Shaping a nanobody for a polar, helical surface

How does a binder grip a surface that water already serves well? This site on the UPF0342 protein FD14_GL002476 from Lactobacillaceae is largely helical, with glutamines, asparagines and charged residues interspersed among leucines and methionines. A binder has to cover the nonpolar patches while compensating any polar groups that it takes out of water.

The target sequence, which may be one domain of the protein, is: MADILATAGELRDQLASSEEFTALKAAYDAMKADQTAYDLFKDFQTVQLDLQQKQMQGQQLSEDDMKHAQELANKVGETDLIKALMDHEKGVNDLLAKLNAEITKPIQDLYRN

The starting nanobody is: EVQLVESGGGLVQTGGSLRLSCTASGSIESFISMGWYRQVPGTQYELVAGISGVGTITYEDSVKGRFTISRDNAKNTLYLQMNSLKPEDTGMYYCAGLGYLRYYPSWGQGTQVTVSS

A model of the two together, with the target as the first chain:
Amino acid sequence: MADILATAGELRDQLASSEEFTALKAAYDAMKADQTAYDLFKDFQTVQLDLQQKQMQGQQLSEDDMKHAQELANKVGETDLIKALMDHEKGVNDLLAKLNAEITKPIQDLYRN
Amino acid sequence: EVQLVESGGGLVQTGGSLRLSCTASGSIESFISMGWYRQVPGTQYELVAGISGVGTITYEDSVKGRFTISRDNAKNTLYLQMNSLKPEDTGMYYCAGLGYLRYYPSWGQGTQVTVSS
Repeated sequence: MADILATAGELRDQLASSEEFTALKAAYDAMKADQTAYDLFKDFQTVQLDLQQKQMQGQQLSEDDMKHAQELANKVGETDLIKALMDHEKGVNDLLAKLNAEITKPIQDLYRN
Repeated sequence: EVQLVESGGGLVQTGGSLRLSCTASGSIESFISMGWYRQVPGTQYELVAGISGVGTITYEDSVKGRFTISRDNAKNTLYLQMNSLKPEDTGMYYCAGLGYLRYYPSWGQGTQVTVSS
């Protein structure tokens, strides 16, 4: 029990040096070097965080919020640097999902029975 | 990039049933949670039903007992079974997923559900 956070630190270091994270970081740096792509990504990220927070709080989404989000998503879908970044986000997300499944297995098992 | 595509909408009479599908281009096990939203014309988008990775399910009060959310991980598909449909269930239905890095709403057209009197 006392070492659970130390083990998490080792996992963090392994993630930071992983092929998945290294590819994500390279794609991020490439996108950030293009000011137009970077500005668009920051706008998109802001809208994504707002939608995520509203979903987690059970709040309704306005028609204007969704229209704005749709317009940004369309622009993002036409931007190769951002699409490449988002492809690498999938790799890291899939890794995090696998890690969470392993870590939470005792809890899942408890509630299954 | 994970994309979500809705299908299964249509025109049905009051009391009818429909099953909506939301198919992901990747594994739905990669989501912390997934859900269905709808926009009833002239209103805001509302969460209809949600399901977490550990199986916790939430329904909006007006659909409890009539709608059932489920998923098939092997097919990477989220379902919404809608029974005892009412005219007020009419709207455009969208799915969304919450990933570990960001939110993945469906950016497509959704799937139209129309319930006639």

All structures and effects on binding described here are computed, not measured. Residues are numbered sequentially along each chain, without an antibody numbering scheme. In each round a script makes one or more replacements in the incumbent, the best nanobody so far, and they carry forward only if the result ranks higher.

What happens when R102P, Y103S and P105Y enter the binder's CDR3 loop together? Arg102 rests against target Met86 and forms a salt bridge with Glu89. Binder Tyr103 covers target Leu51, Gln52 and Gln55, hydrogen bonding to the last, while Pro105 only grazes target Gln48.

The combination is predicted to bind more tightly and becomes the incumbent. Tyr105 takes over the old tyrosine's contacts and adds packing and a backbone hydrogen bond with target Gln48. Pro102 meets target Leu49, Ser103 meets target Gln45, and binder Tyr104 gains target Lys90 and Asn93. The reseated loop apparently outweighs losing the salt bridge and framework Trp107's contacts with target Ala69, Gln70 and Ala73, though this round cannot apportion credit.

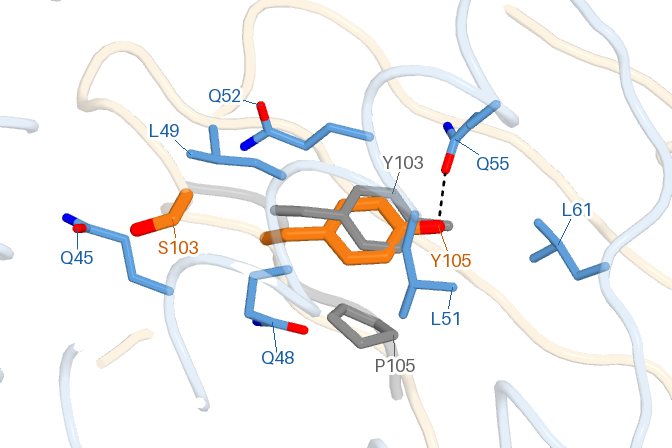
Y103S and P105Y near target Gln45, Gln48, Gln52 and Gln55, with the old binder laid onto the new pose, old side chains gray, new ones orange and target residues blue. Here and below, any dashes link polar atoms that lie close in one sampled model; the discussion ignores those that don't recur across predictions.

How does Y100S fare? Binder Tyr100 lies along target Asn93, Leu96, Ala97 and Asn100, hydrogen bonding to Asn100 and, through its backbone, to Asn93.

It ranks far lower and is discarded. The complex cannot be modelled reliably, but serine is probably too small to cover the helix as the ring does.

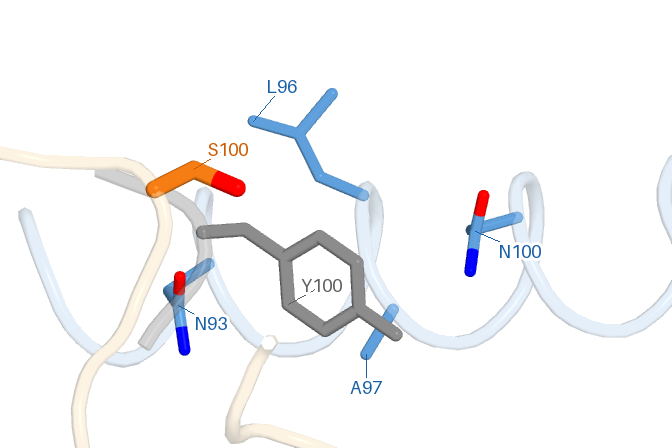
Y100S with target Asn93, Leu96, Ala97 and Asn100.

What does Y104N do? The binder's Tyr104 spans target Glu89, Lys90 and Asn93.

This variant is expected to be a weaker binder, so tyrosine stays. Of those partners, Asn104 keeps only Asn93, while binder Ser103 picks up target Met86 and Glu89. A short amide likely cannot reach across the carbon stems of the charged side chains.

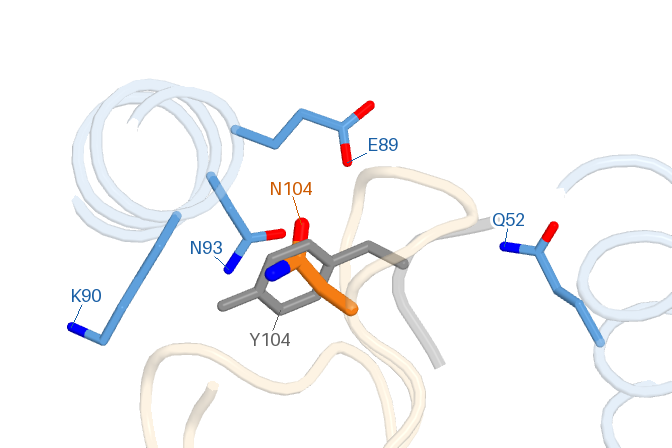
Y104N with target Gln52, Glu89, Lys90 and Asn93.

What follows from E29Q, which removes a charge in CDR1? Glu29 merely brushes target Ala97.

The replacement is predicted to be advantageous and is kept. Gln29 is just as peripheral, and although binder Ser103 gains contact with target Gln48, the contacts offer no clear explanation.

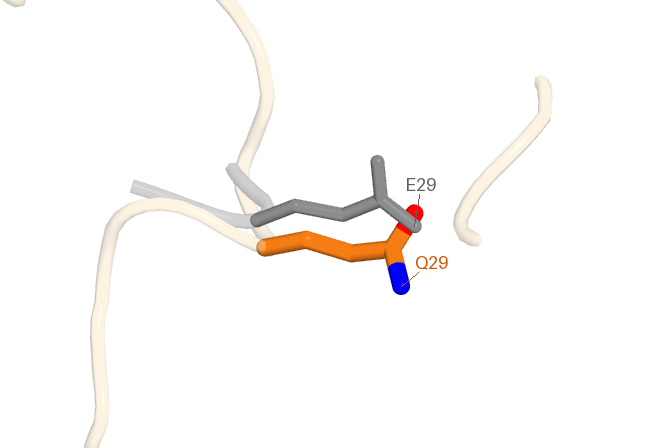
E29Q, with no target residue close enough to draw.

How do S30R, A96V and Y105V act together? Ser30 hydrogen bonds to target Asn93 and Asp94, and Ala96 scarcely reaches target Gln55. Tyr105 covers target Gln48, Leu51, Gln52 and Gln55.

The set is predicted to be severely damaging and is dropped. Arg30 makes a salt bridge with target Asp94 and Val96 presses against target Gln55, but Val105 retains only a glancing contact with target Gln48. Losing the ring is a plausible cause, though it is not isolated here.

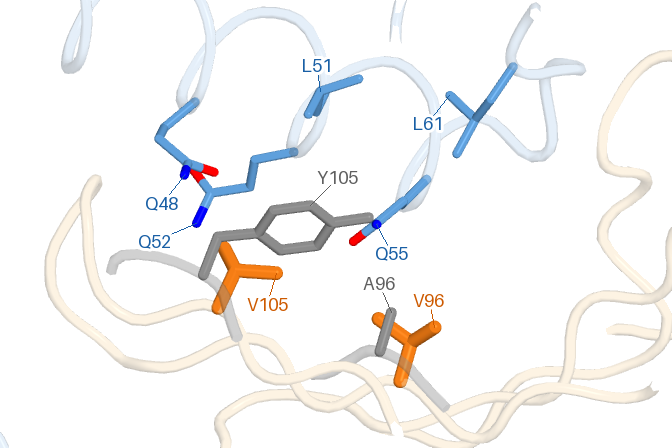
Y105V and A96V with target Gln48, Leu51, Gln52 and Gln55.

Where does Y104Q rank? Binder Tyr104 lies over target Glu89, Lys90 and Asn93, and its backbone now hydrogen bonds to target Gln52.

It ranks lower, leaving the incumbent in place. Gln104 keeps the packing partners but trades the Gln52 bond for one to the backbone of target Met86. Binder Ser103 leaves target Gln45 and Gln48 for Met86 and Glu89, suggesting that the ring helps position the loop between the helices.

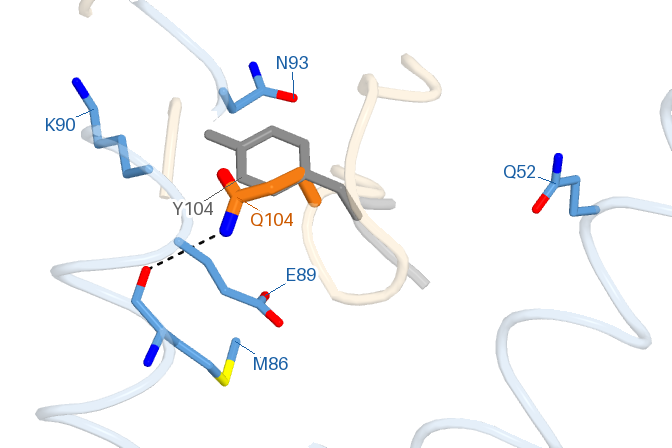
Y104Q with target Gln52, Met86, Glu89, Lys90 and Asn93.

What comes of Y105P, which restores the starting residue? Tyr105 runs along the target helix from Gln48 to Gln55, hydrogen bonding at either end.

The design is predicted to bind far more weakly and is set aside. Pro105 touches target Met86 instead, and binder Ser103 shifts to target Phe41, Phe44 and Glu89. Proline lacks both an aromatic ring and a backbone NH, so it probably cannot anchor this loop arrangement.

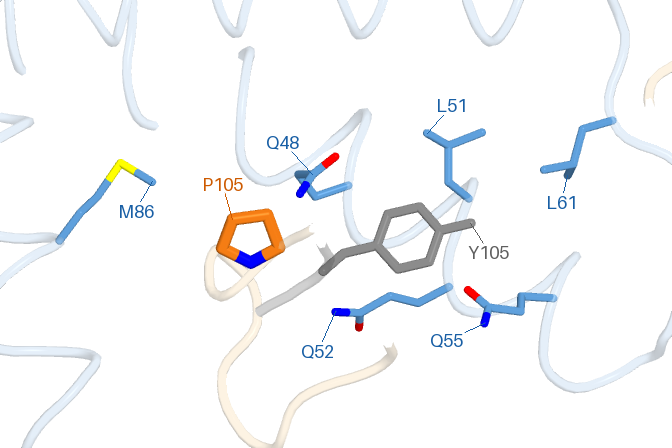
Y105P with target Gln48, Leu51, Gln52, Gln55 and Met86.

How does the site respond to Y104K? Tyr104 sits against the target's acidic Glu89, basic Lys90 and neutral Asn93.

A much weaker binder is expected, and the incumbent stands. Lys104 touches target Glu89 and Asn93 and bonds to the Met86 backbone, but forms no salt bridge. Binder Ser103 again leaves target Gln45 and Gln48. Repulsion from target Lys90 may compound the loss of the ring.

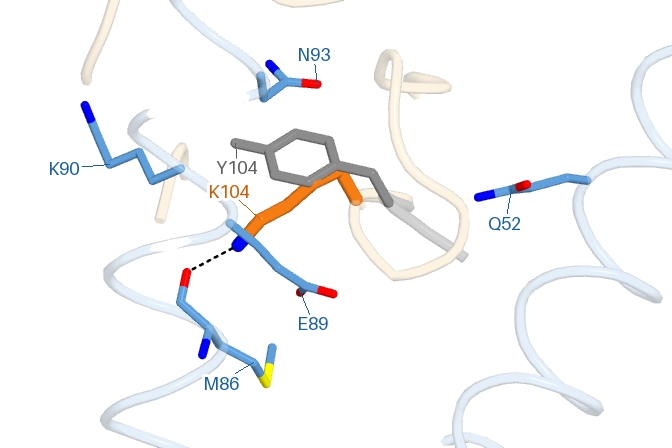
Y104K with target Met86, Glu89, Lys90 and Asn93.

What is the effect of L98S? Leu98, in CDR3, leans on target Gln52 and Met56.

The design ranks higher and becomes the incumbent. Ser98 gives up Met56 but hydrogen bonds to target Gln52, as the backbones of binder Leu101 and Ser103 now do too. A small polar residue seems to let the loop close around this glutamine and satisfy its amide.

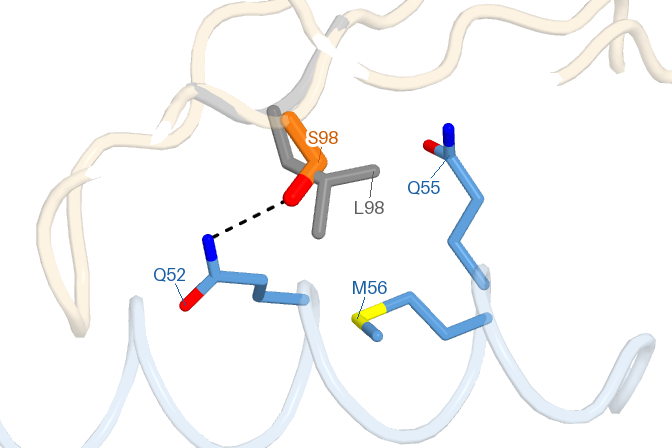
L98S with target Gln52, Gln55 and Met56.

What about G99P, next door? Gly99 makes only faint contact with target Gln52 and Asn93.

This is predicted to be highly damaging, so glycine remains. Pro99 forms a backbone hydrogen bond to target Gln52, but that glutamine loses its packing with binder Ser98 and its bond to binder Leu101. The loop may need a backbone shape that glycine allows and proline forbids.

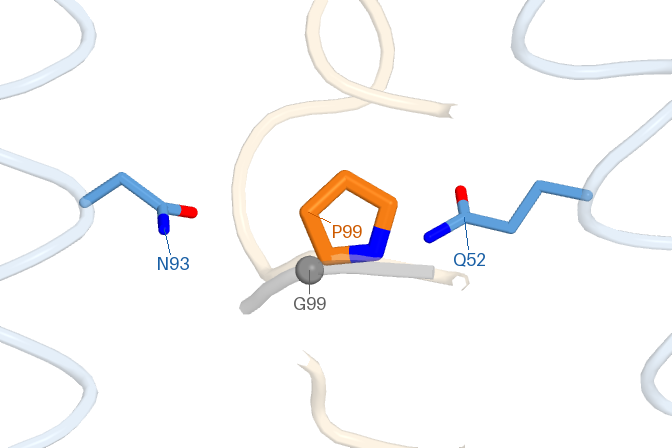
G99P with target Gln52 and Asn93.

How does Y105Q compare with the incumbent? Tyr105 contacts target Leu51, Gln52 and Gln55, with hydrogen bonds to Gln48 and Gln55.

It is predicted to bind more weakly and is not kept. Gln105 touches target Gln48 and bonds to its backbone, abandoning the other partners. Binder Ser98 and Leu101 also lose their bonds to target Gln52, so the ring probably supports that network.

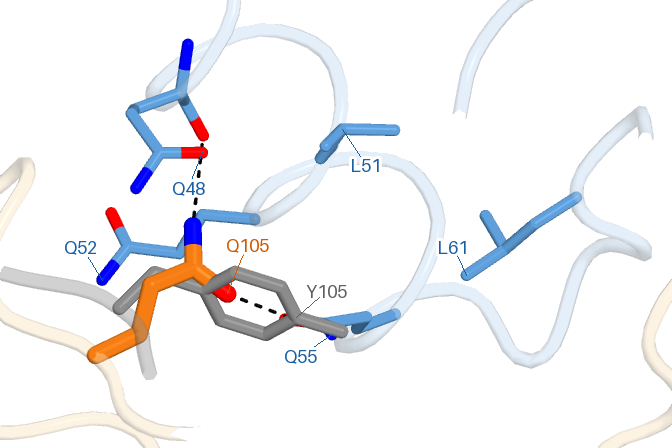
Y105Q with target Gln48, Leu51, Gln52 and Gln55.

What results from combining G99L, L101K and Y104L? Gly99 skims target Gln52 and Asn93, Leu101 nestles among target Glu89, Val92, Asn93 and Leu96, and Tyr104 covers target Glu89, Lys90 and Asn93.

The trio ranks far lower and is rejected. No dependable model of the complex emerges. Placing lysine's charge beside target Val92 and Leu96 could be costly, but so could either other replacement.

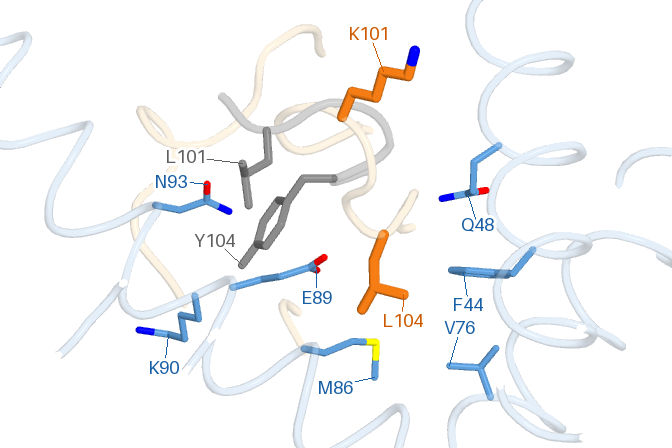
L101K and Y104L with target residues including Phe44, Met86, Glu89, Lys90 and Asn93.

What happens when Q29E returns the charge to CDR1? Gln29 lies at the fringe of target Ala97.

The reversal is predicted to be tolerated, ranking about level, and the incumbent keeps Gln29. Glu29 has the same marginal contact, while binder Trp107 loses target Ala73. Glutamine's earlier advantage may therefore depend on the rest of the design.

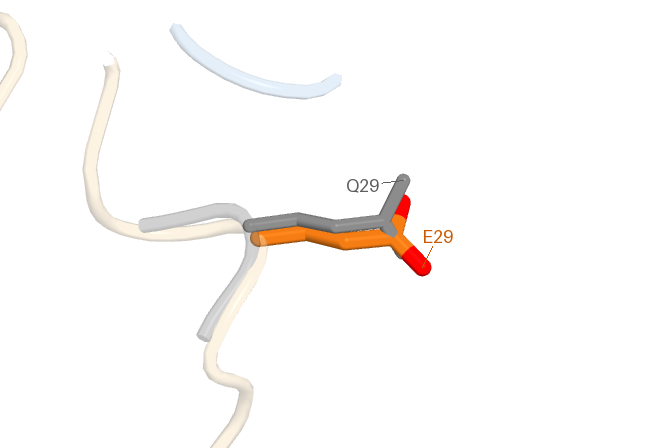
Q29E, with no target residue near enough to appear.

How do G97D, S103T and Y105V fare as a group? Gly97 hardly meets target Gln55. Ser103 fits against target Gln45, Gln48 and Leu49, with backbone bonds to Gln48 and Gln52, and Tyr105 covers target Leu51, Gln52 and Gln55.

Predicted binding is far weaker, and none is retained. The binder's placement is too uncertain to interpret. Y105V is suspect given the other replacements there, but the cause cannot be singled out.

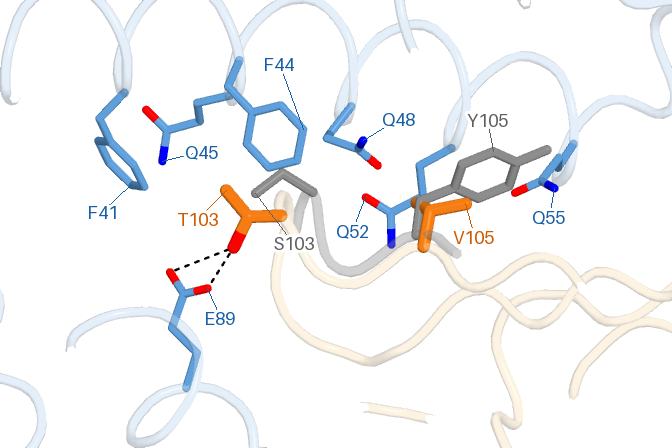
S103T and Y105V with target residues including Gln45, Gln48, Gln52 and Gln55.

What does Y105D bring? Tyr105 lies on an uncharged patch formed by target Leu51, Gln52 and Gln55.

The variant ranks far below the incumbent and is dropped. Asp105 hydrogen bonds to target Gln52, but the ring's packing disappears, as does binder Ser98's bond to that glutamine. A short carboxylate likely covers too little while being costly to remove from water.

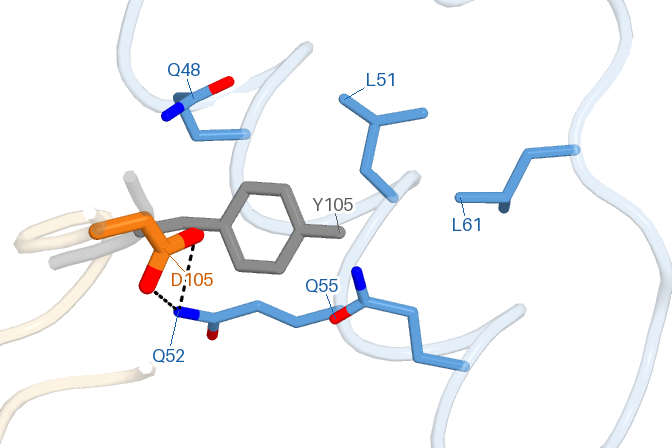
Y105D with target Gln48, Leu51, Gln52 and Gln55.

What does G97D do alone? Gly97, near the base of CDR3, is just within reach of target Gln55.

It is predicted to be strongly damaging, so glycine stays. Asp97 finds no lasting partner on the target, binder Ser30 loses its bonds to target Asn93 and Asp94, and binder Ser98 loses packing against target Gln52. Added bulk or charge here may distort the loop and shift the binder.

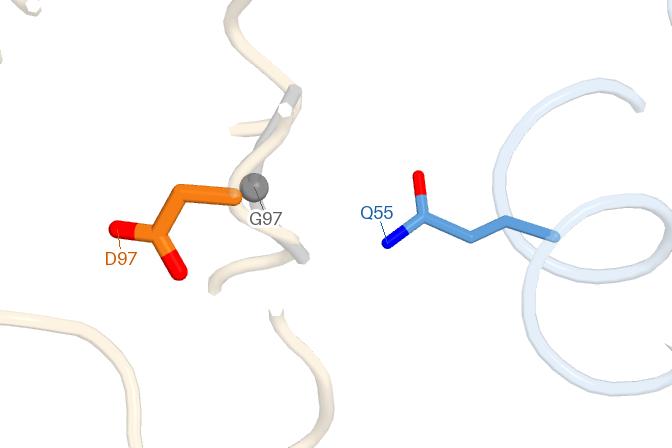
G97D with target Gln55.

Where does S98F place the design? Ser98 touches target Gln52 and hydrogen bonds to it.

It is expected to be a weaker binder, and serine is retained. Phe98 spreads over target Gln52, Gln55 and Met56, but the hydrogen bond is gone, as is binder Leu101's backbone bond to target Asn93. As with leucine, nonpolar bulk here appears less useful than a compact polar fit.

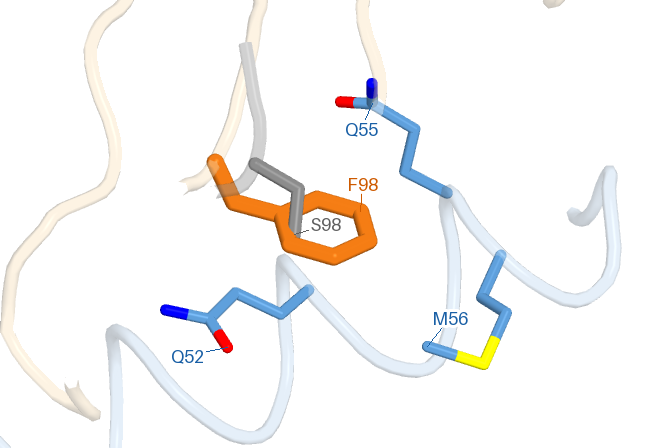
S98F with target Gln52, Gln55 and Met56.

The best design overall is the one established by L98S. It carries E29Q, L98S, R102P, Y103S and P105Y, ranks far higher than the start, and has a confidently predicted interface.

Its sequence is: EVQLVESGGGLVQTGGSLRLSCTASGSIQSFISMGWYRQVPGTQYELVAGISGVGTITYEDSVKGRFTISRDNAKNTLYLQMNSLKPEDTGMYYCAGSGYLPSYYSWGQGTQVTVSS

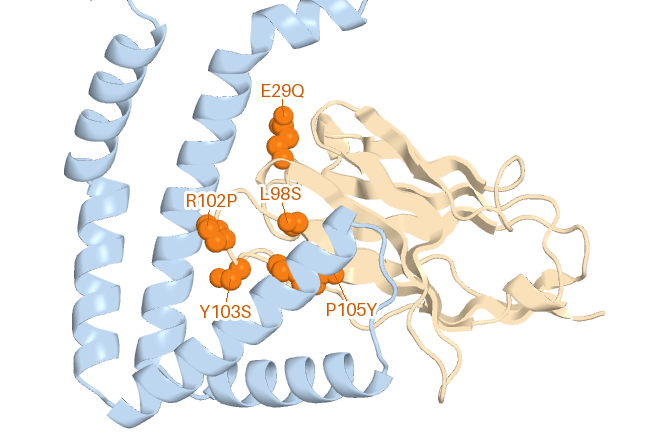
The whole final complex, with the target pale blue, the binder pale orange and side chains that differ from the start as orange spheres.

The predictions favor a CDR3 that lays aromatic rings along the helices: Tyr100 on target Leu96, Ala97 and Asn100, Tyr104 on target Glu89, Lys90 and Asn93, and Tyr105 on target Leu51, Gln52 and Gln55. They also favor a small hydrogen-bonding residue at binder position 98, where serine joins the loop backbone in surrounding target Gln52.

Other modelled contacts are not tested singly. Binder Leu101 supplies a nonpolar side chain to target Val92 and Leu96, the small Ser103 fits beside target Gln45, Gln48 and Leu49, and Ser30 bonds to target Asn93 and Asp94. In the binder's framework, Tyr37 and Tyr45 meet target Leu61, and Trp107 covers target Met66, Ala69, Gln70 and Ala73.

The predictions argue against trading the CDR3 tyrosines for smaller or charged residues, and against a bulky hydrophobe at binder position 98, aspartate at 97 or proline at 99. They favor preserving ring coverage and the loop's hydrogen bonds over adding an isolated new contact.